Interviewer: What surface does this binder cover?

Designer: A mostly helical, arginine-rich face of a MarR family transcriptional regulator from Streptomyces, along with adjoining loops. All structures and outcomes here are computed rather than measured.

Interviewer: The target sequence is: MSQRPIGSPRPAEPAVAEMSELIELLEVVWERSRDTVSAPPVSSAQARVLFLVDGNGEMNLRELGRLLEAAPPSVTRLCDRLQAVGFLERHPGSDDRREVLLRLTPGGRAYLERLRASRQEALARAMAAMSPASRTALAAGLVGFCSAVTTPLRLPSQPPRTA

The starting antibody Fv is: VH: QVQLVQSGAEVKKPGASVKVSCKASGYTFTDYEMNWVRQATGQGLEWMGYMYTRDGKTGYAQKFQGRVTMTRNTSISTAYMELSSLRSEDTAVYYCARELFPHAQSNDFAMAVWGQGTTVTVSS VL: QSVLTQPPSVSAAPGQKVTISCSGSSSNIGDFGVYWYQQLPGTAPKLLIYSDNFRPSGIPDRFSGSKSGTSATLGITGLQTGDEADYYCGTEGLSSNDAFVFGGGTKLTVL

A model of the two together, with the target as the first chain:
Amino acid sequence: MSQRPIGSPRPAEPAVAEMSELIELLEVVWERSRDTVSAPPVSSAQARVLFLVDGNGEMNLRELGRLLEAAPPSVTRLCDRLQAVGFLERHPGSDDRREVLLRLTPGGRAYLERLRASRQEALARAMAAMSPASRTALAAGLVGFCSAVTTPLRLPSQPPRTA
Amino acid sequence: QVQLVQSGAEVKKPGASVKVSCKASGYTFTDYEMNWVRQATGQGLEWMGYMYTRDGKTGYAQKFQGRVTMTRNTSISTAYMELSSLRSEDTAVYYCARELFPHAQSNDFAMAVWGQGTTVTVSS
Amino acid sequence: QSVLTQPPSVSAAPGQKVTISCSGSSSNIGDFGVYWYQQLPGTAPKLLIYSDNFRPSGIPDRFSGSKSGTSATLGITGLQTGDEADYYCGTEGLSSNDAFVFGGGTKLTVL
């Protein structure tokens, strides 16, 4: 592991640099997981729509566009494509019938379950290659990190990441 | 045979409009999105927009918003692209291009079947 | 100017390998599949690669695609003189009204 600082004269914490590298590797693994679940795979943006809608139960188009930081035509196209393959459905809001609400279909939920299983399989293979002591240390470290993350990072309001 | 056949070459004056047709055969026209792409001589490809053939819903590139209209006549399996207020820089070959998979079976944006191209020349 | 950046030209000898890069952003290549098109002189474009690394039927396996982060690569092995063409990458995007964008193109010369 390199101890060289990244872009700063101050020494970087070694674990922070390793975490950054891990995040980059996980992005590649996540891409491959989408490739293995269906062919052709949904895009990263489309998967993000499914996760956001699933996490909220249902969601209006305006809120989805805000969270994606996406132009309205892009949001509409993402949703149209997902609806066409049977993963997403639209319906009018009960309080405001001009409001379009998005919800996952059973097919969309099943797709997300397969995607999650594929990702967990990849992580399980990596963990199986670790020593028992390393697995225990990682688990303890992850608990500590997840506990620390919600306060100091000051994240804006986000939908639930899992359902 | 899946095929897209476009209308013939057009010569137009600045300020006019042009309407290019794209007749589809060999597949179910309303199952696939249609794209329009243009290419000026010696230049790269430029995406103009898409149209969902079943209901006519469109998405245009911002550069052409307000000047382009994409339509279709499903009874004769034909897509149309109309460009108004023509300028000399609109001189190009215009292509229609069908997606690889039926819209209901794929989330791809893959333009697999192309028309032969329609040369539009805008000259004074 | 193109949202997707490609080198203007590349060259290699027959039988060799060449790669063509396509650089974008997190809101396009990072979030969507990358597509590659071949345009032989005087012809319409031809789809080579869709969704990063899939080949449509009829495209030989010497054409390959890959993606890392916000950058994509078309690889061509066993170069033939008939591969001399313009090559375009393309992808979708989130942060503009344009649902799809092409790269500026790369001219491949086979020496």

How are residues labelled?

Designer: H: and L: mark the binder's heavy and light chains, each numbered sequentially. Target residues have no prefix. Each variant is compared with the baseline, the best design so far.

Interviewer: In CDR-L1, L:D31 forms a salt bridge with R48 and backbone hydrogen bonds with S44 and A45. Is L:D31I predicted to bind more strongly?

Designer: No, it appears to bind more weakly, and its placement is uncertain. Isoleucine cannot pair with R48's charge, which probably matters.

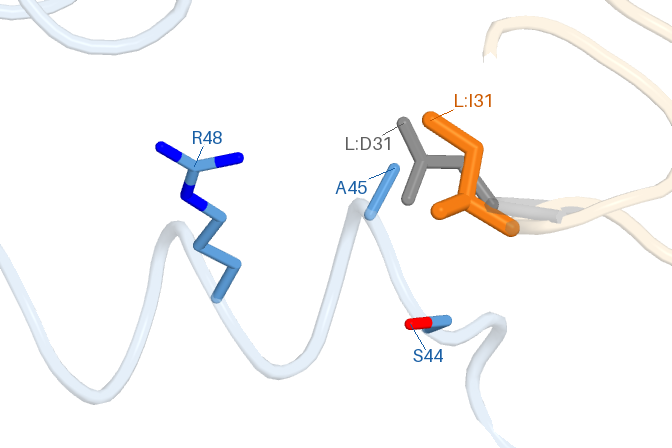
L:D31I beside S44, A45 and R48, with the old side chain gray, the new one orange and target residues blue. These views use one predicted model apiece and draw its polar contacts as dashes; only those that persist from model to model count as bonds in the text.

Interviewer: L:L94 in CDR-L3 rests against A45 and A70, its backbone bonded to A71. How would you classify the effect of L:L94S?

Designer: Predicted binding decreases. No reliable complex emerges, but serine is presumably too small and polar for this nonpolar patch.

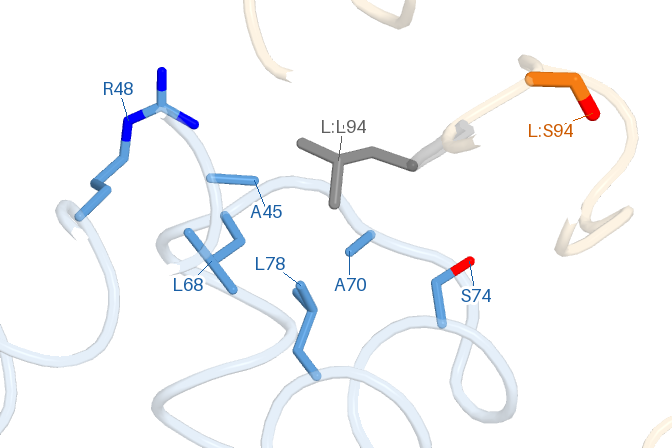
L:L94S laid onto the baseline pose, with A45, R48, L68, A70, S74 and L78.

Interviewer: L:G30 in CDR-L1 only grazes S44. Would L:G30L leave binding unaffected?

Designer: No, binding is expected to drop. Without a dependable structure the cause is unclear, though the loop may need glycine's small size or flexibility.

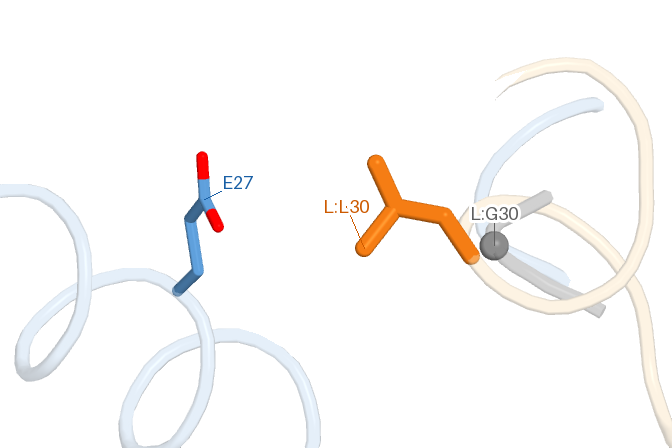
L:G30L shown with E27.

Interviewer: Back at the leucine against A45 and A70, would L:L94N outcompete the baseline?

Designer: No, it is predicted to lose, and its binding geometry is unresolved. Asparagine is nearer leucine's size than serine is, so polarity looks like the shared problem.

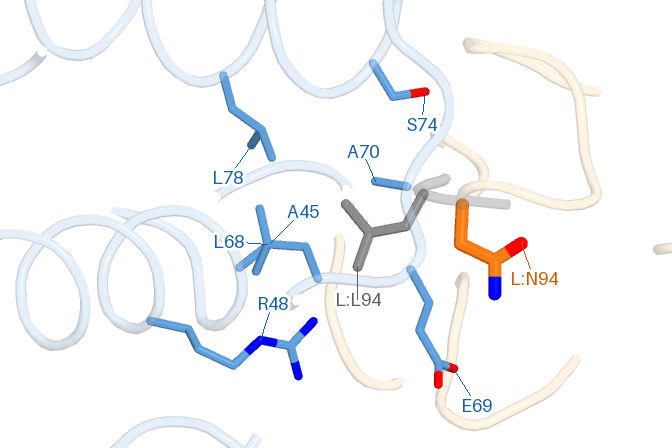
L:L94N among A45, R48, L68, E69, A70, S74 and L78.

Interviewer: L:E92 in CDR-L3 makes a salt bridge with R77. Is the binder worse after L:E92W?

Designer: Yes, modelled binding is worse, with no trustworthy pose. The lost charge or tryptophan's bulk could be responsible.

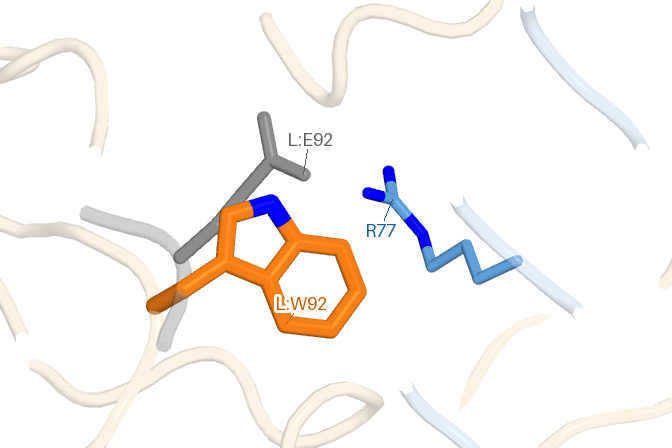
L:E92W laid onto the baseline pose, beside R77.

Interviewer: L:F32 in CDR-L1 lies against A45 and L78. Is L:F32S predicted to bind more strongly?

Designer: No, it appears weaker and cannot be placed reliably. Serine probably gives up the ring's hydrophobic packing. The starting design remains the baseline.

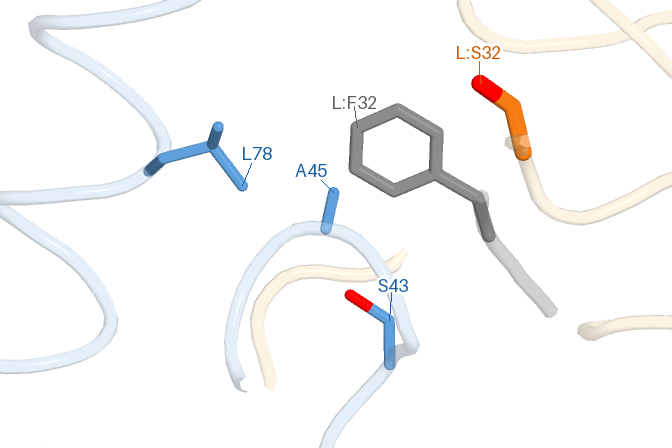
L:F32S beside S43, A45 and L78.

Interviewer: L:G93 in CDR-L3 hydrogen-bonds to S74 through its backbone. Does L:G93D increase binding, decrease it or leave it unchanged?

Designer: Predicted binding increases, and this variant becomes the baseline. The S74 bond persists, L:L94 gains packing against L78, and framework residue L:K67 loses its salt bridge with E31. Aspartate may suit this positive surface or steady the loop, but its own contacts do not explain the gain.

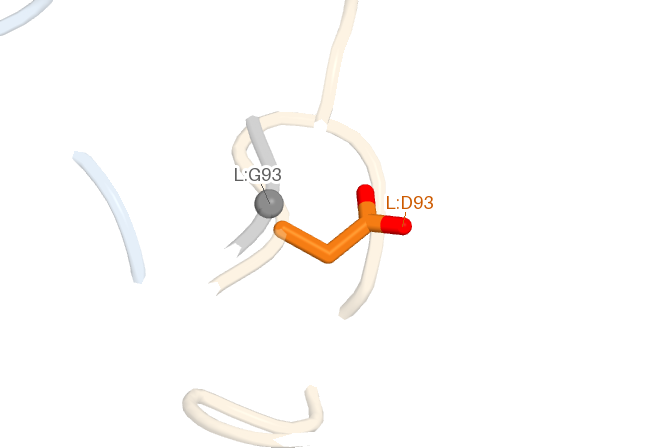
L:G93D, with no target residue close enough to be drawn.

Interviewer: L:F32 now touches S43 as well as A45 and L78. Is it true that L:F32L would leave binding unaffected?

Designer: No, computed binding drops. Leucine keeps only A45, and L:D31 stops packing against that residue. Hydrophobicity alone seems insufficient without the ring's reach.

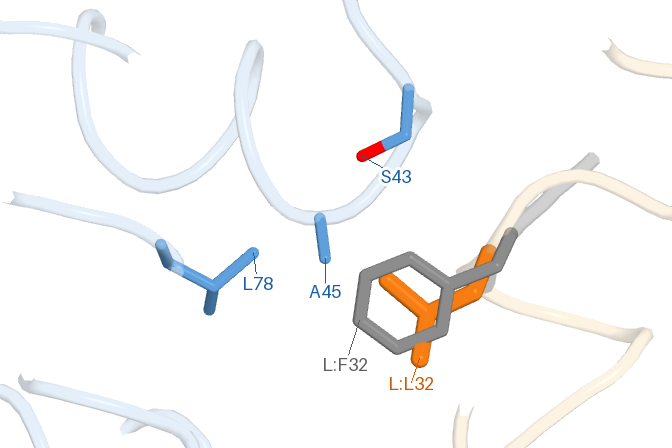
L:F32L beside S43, A45 and L78.

Interviewer: L:N97 in CDR-L3 sits against P73. Would L:N97L outcompete the baseline?

Designer: Plausibly not; they are predicted to be evenly matched, so asparagine stays. Leucine also meets P73, while H:E99 loses a salt bridge with R77. Either side chain seems adequate against the proline.

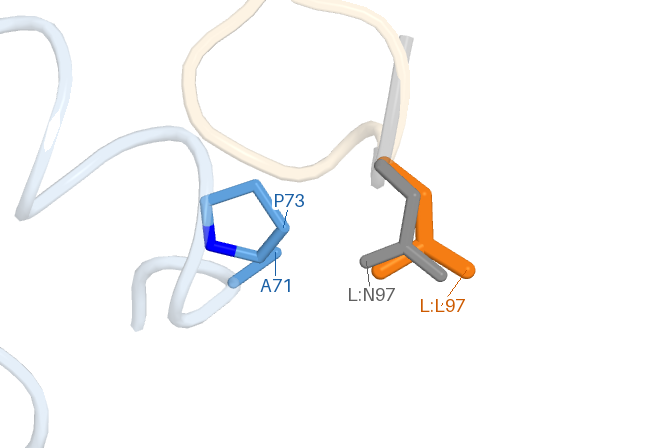
L:N97L beside A71 and P73.

Interviewer: H:F109 in CDR-H3 leans on R77. Does H:F109Y make a worse binder?

Designer: No, it is modelled to bind about the same and is not kept. Tyrosine preserves the packing and adds a hydrogen bond to R77, which may only repay the cost of taking its hydroxyl out of water.

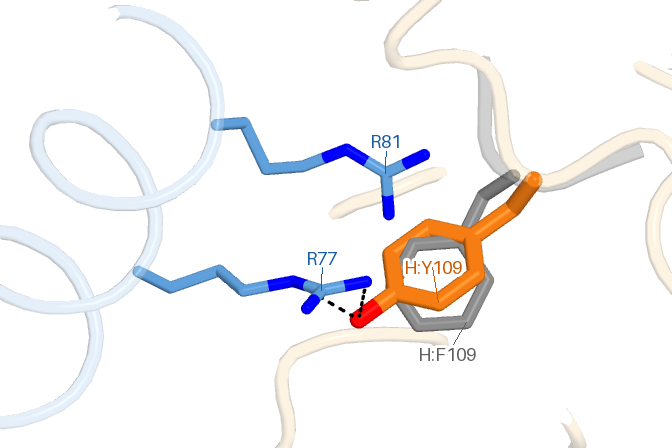
H:F109Y beside R77 and R81.

Interviewer: L:A99 in CDR-L3 scarcely reaches R77. Is L:A99L predicted to bind more strongly?

Designer: Yes, it appears stronger and is carried forward. Leucine packs against P73 and R77, probably filling space that alanine leaves open. Elsewhere, H:K57 gains packing with D80 and H:H103 a hydrogen bond to R81. The improvement comes although H:E99 and L:E92 lose their R77 salt bridges and L:L94 leaves L78.

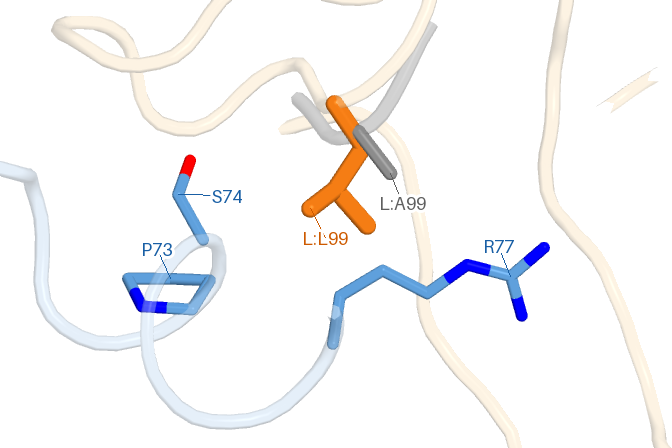
L:A99L beside P73, S74 and R77.

Interviewer: L:F54 in CDR-L2 covers D35 and P41. How would you classify L:F54K?

Designer: Predicted binding is essentially unchanged, so phenylalanine stays. Lysine exchanges that packing for a salt bridge with D35, and L:L94 regains L78. It looks like an even trade.

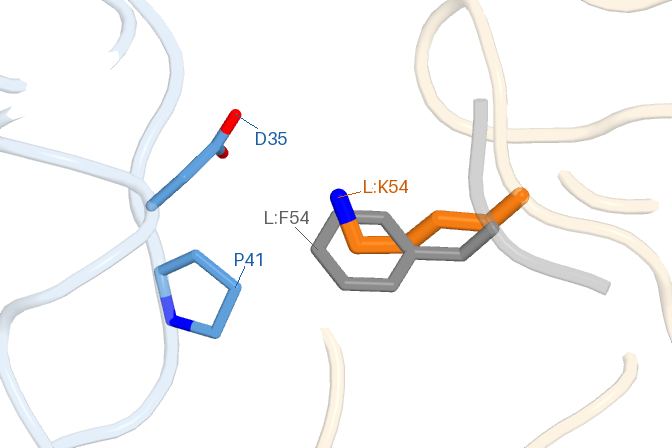
L:F54K beside D35 and P41.

Interviewer: Its neighbour L:N53 just brushes D35. Would L:N53R leave binding unaffected?

Designer: No, binding is expected to rise, and the replacement joins the baseline. Arginine forms a salt bridge with D35 and lies along R32. Those contacts apparently outweigh the closeness of R32's like charge.

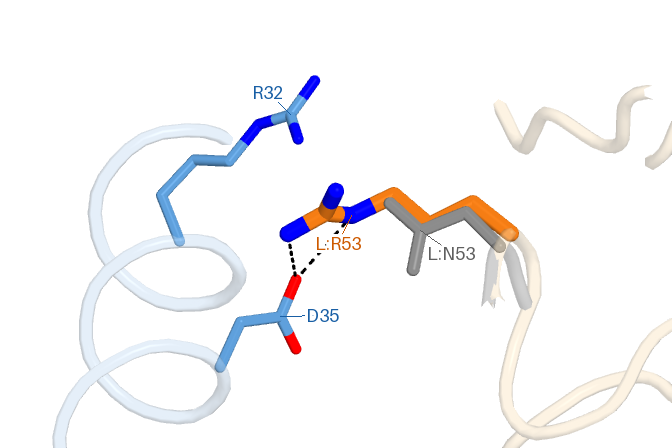
L:N53R beside R32 and D35.

Interviewer: In this baseline, L:F32 contacts A45 and L78. Would an L:F32L variant outcompete it?

Designer: No, it is predicted to lose here too. Leucine misses L78, and L:L99 comes away from R77. L:L94 picks up L78 and L:R53 adds packing with D35, but these seemingly cannot make up for the ring.

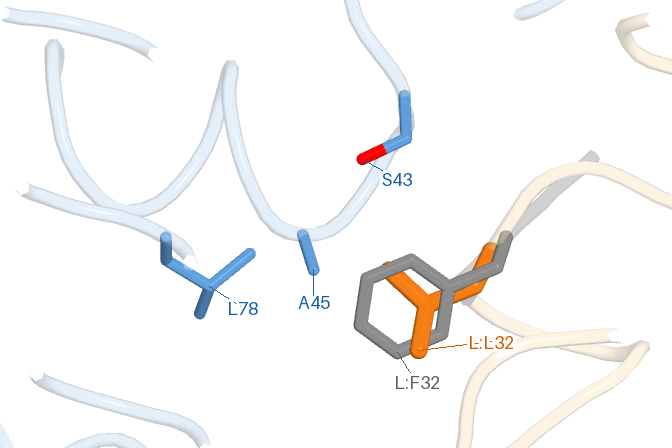
L:F32L shown with S43, A45 and L78.

Interviewer: L:D31 still pairs with R48 and bonds to the backbone of S44 and A45. Is the binder worse after L:D31F?

Designer: Yes, computed binding is worse. Phenylalanine packs against A45, R48 and L68 and keeps a hydrogen bond to S44, but the salt bridge and the A45 backbone bond disappear. L:S51 also leaves P41 and L:L99 leaves R77, while H:D108 gains packing with R81. Together with isoleucine, this suggests that nonpolar bulk cannot substitute for aspartate here.

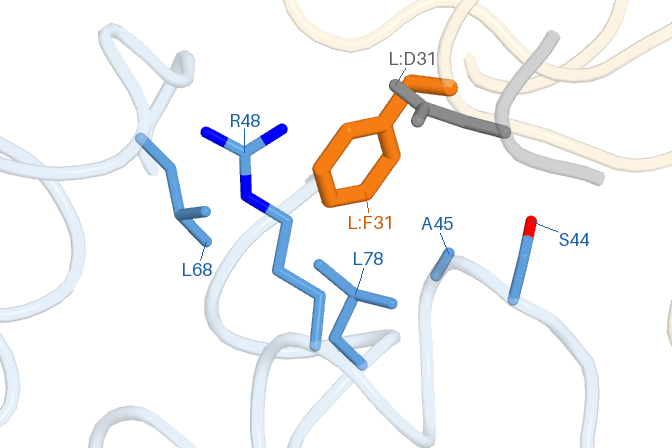
L:D31F among S44, A45, R48, L68 and L78.

Interviewer: H:S106 in CDR-H3 lightly touches P40, R81 and V85. Is H:S106N predicted to bind more strongly?

Designer: No, it appears comparable, so serine stays. Asparagine hydrogen-bonds to Q46 and the backbone of P41, perhaps merely replacing bonds to water.

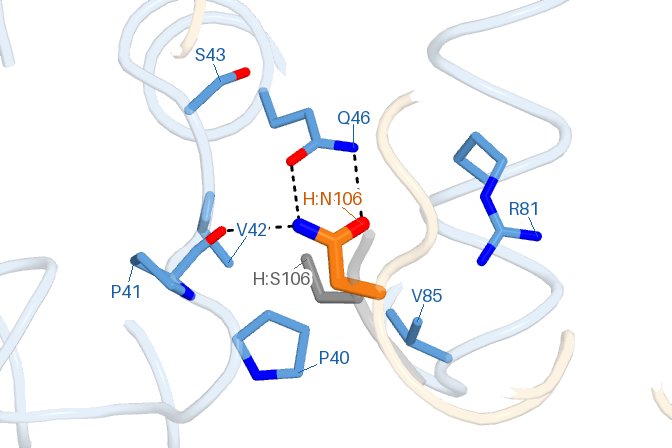
H:S106N among P40, P41, V42, S43, Q46, R81 and V85.

Interviewer: Which design comes out best overall?

Designer: The one carrying L:G93D, L:A99L and L:N53R. It is predicted to bind far better than the start, with a confidently modelled interface.

Its sequence is: VH: QVQLVQSGAEVKKPGASVKVSCKASGYTFTDYEMNWVRQATGQGLEWMGYMYTRDGKTGYAQKFQGRVTMTRNTSISTAYMELSSLRSEDTAVYYCARELFPHAQSNDFAMAVWGQGTTVTVSS VL: QSVLTQPPSVSAAPGQKVTISCSGSSSNIGDFGVYWYQQLPGTAPKLLIYSDRFRPSGIPDRFSGSKSGTSATLGITGLQTGDEADYYCGTEDLSSNDLFVFGGGTKLTVL

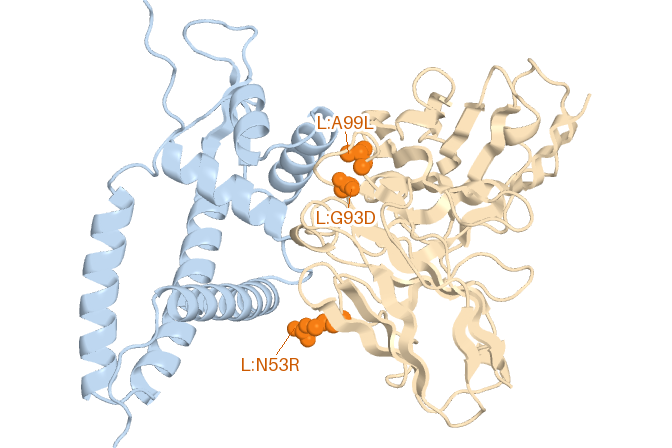
The whole final complex, with the target pale blue, the binder pale orange and side chains that differ from the start as orange spheres.

Interviewer: What does this target want from a binder?

Designer: The predictions favor aspartate at L:31 facing R48, phenylalanine at L:32 over A45 and L78, and leucine at L:94 beside A70. They also favor aspartate at L:93, for unclear reasons, and longer side chains at two marginal contacts: leucine at L:99 reaching P73 and R77, and arginine at L:53 reaching D35.

In the modelled heavy chain, H:E33, H:Y50 and H:F109 meet R77 with a negative charge and aromatic rings, while H:K57 pairs with D80, H:F101 covers P40 and H:H103 bonds to R81. Extra hydrogen bonds from H:106 or H:109 bring no clear predicted gain, nor does lysine at L:54 or leucine at L:97.

The predictions argue against nonpolar replacements at L:31, smaller side chains at L:32, polar ones at L:94, and added hydrophobic bulk at L:30 or L:92.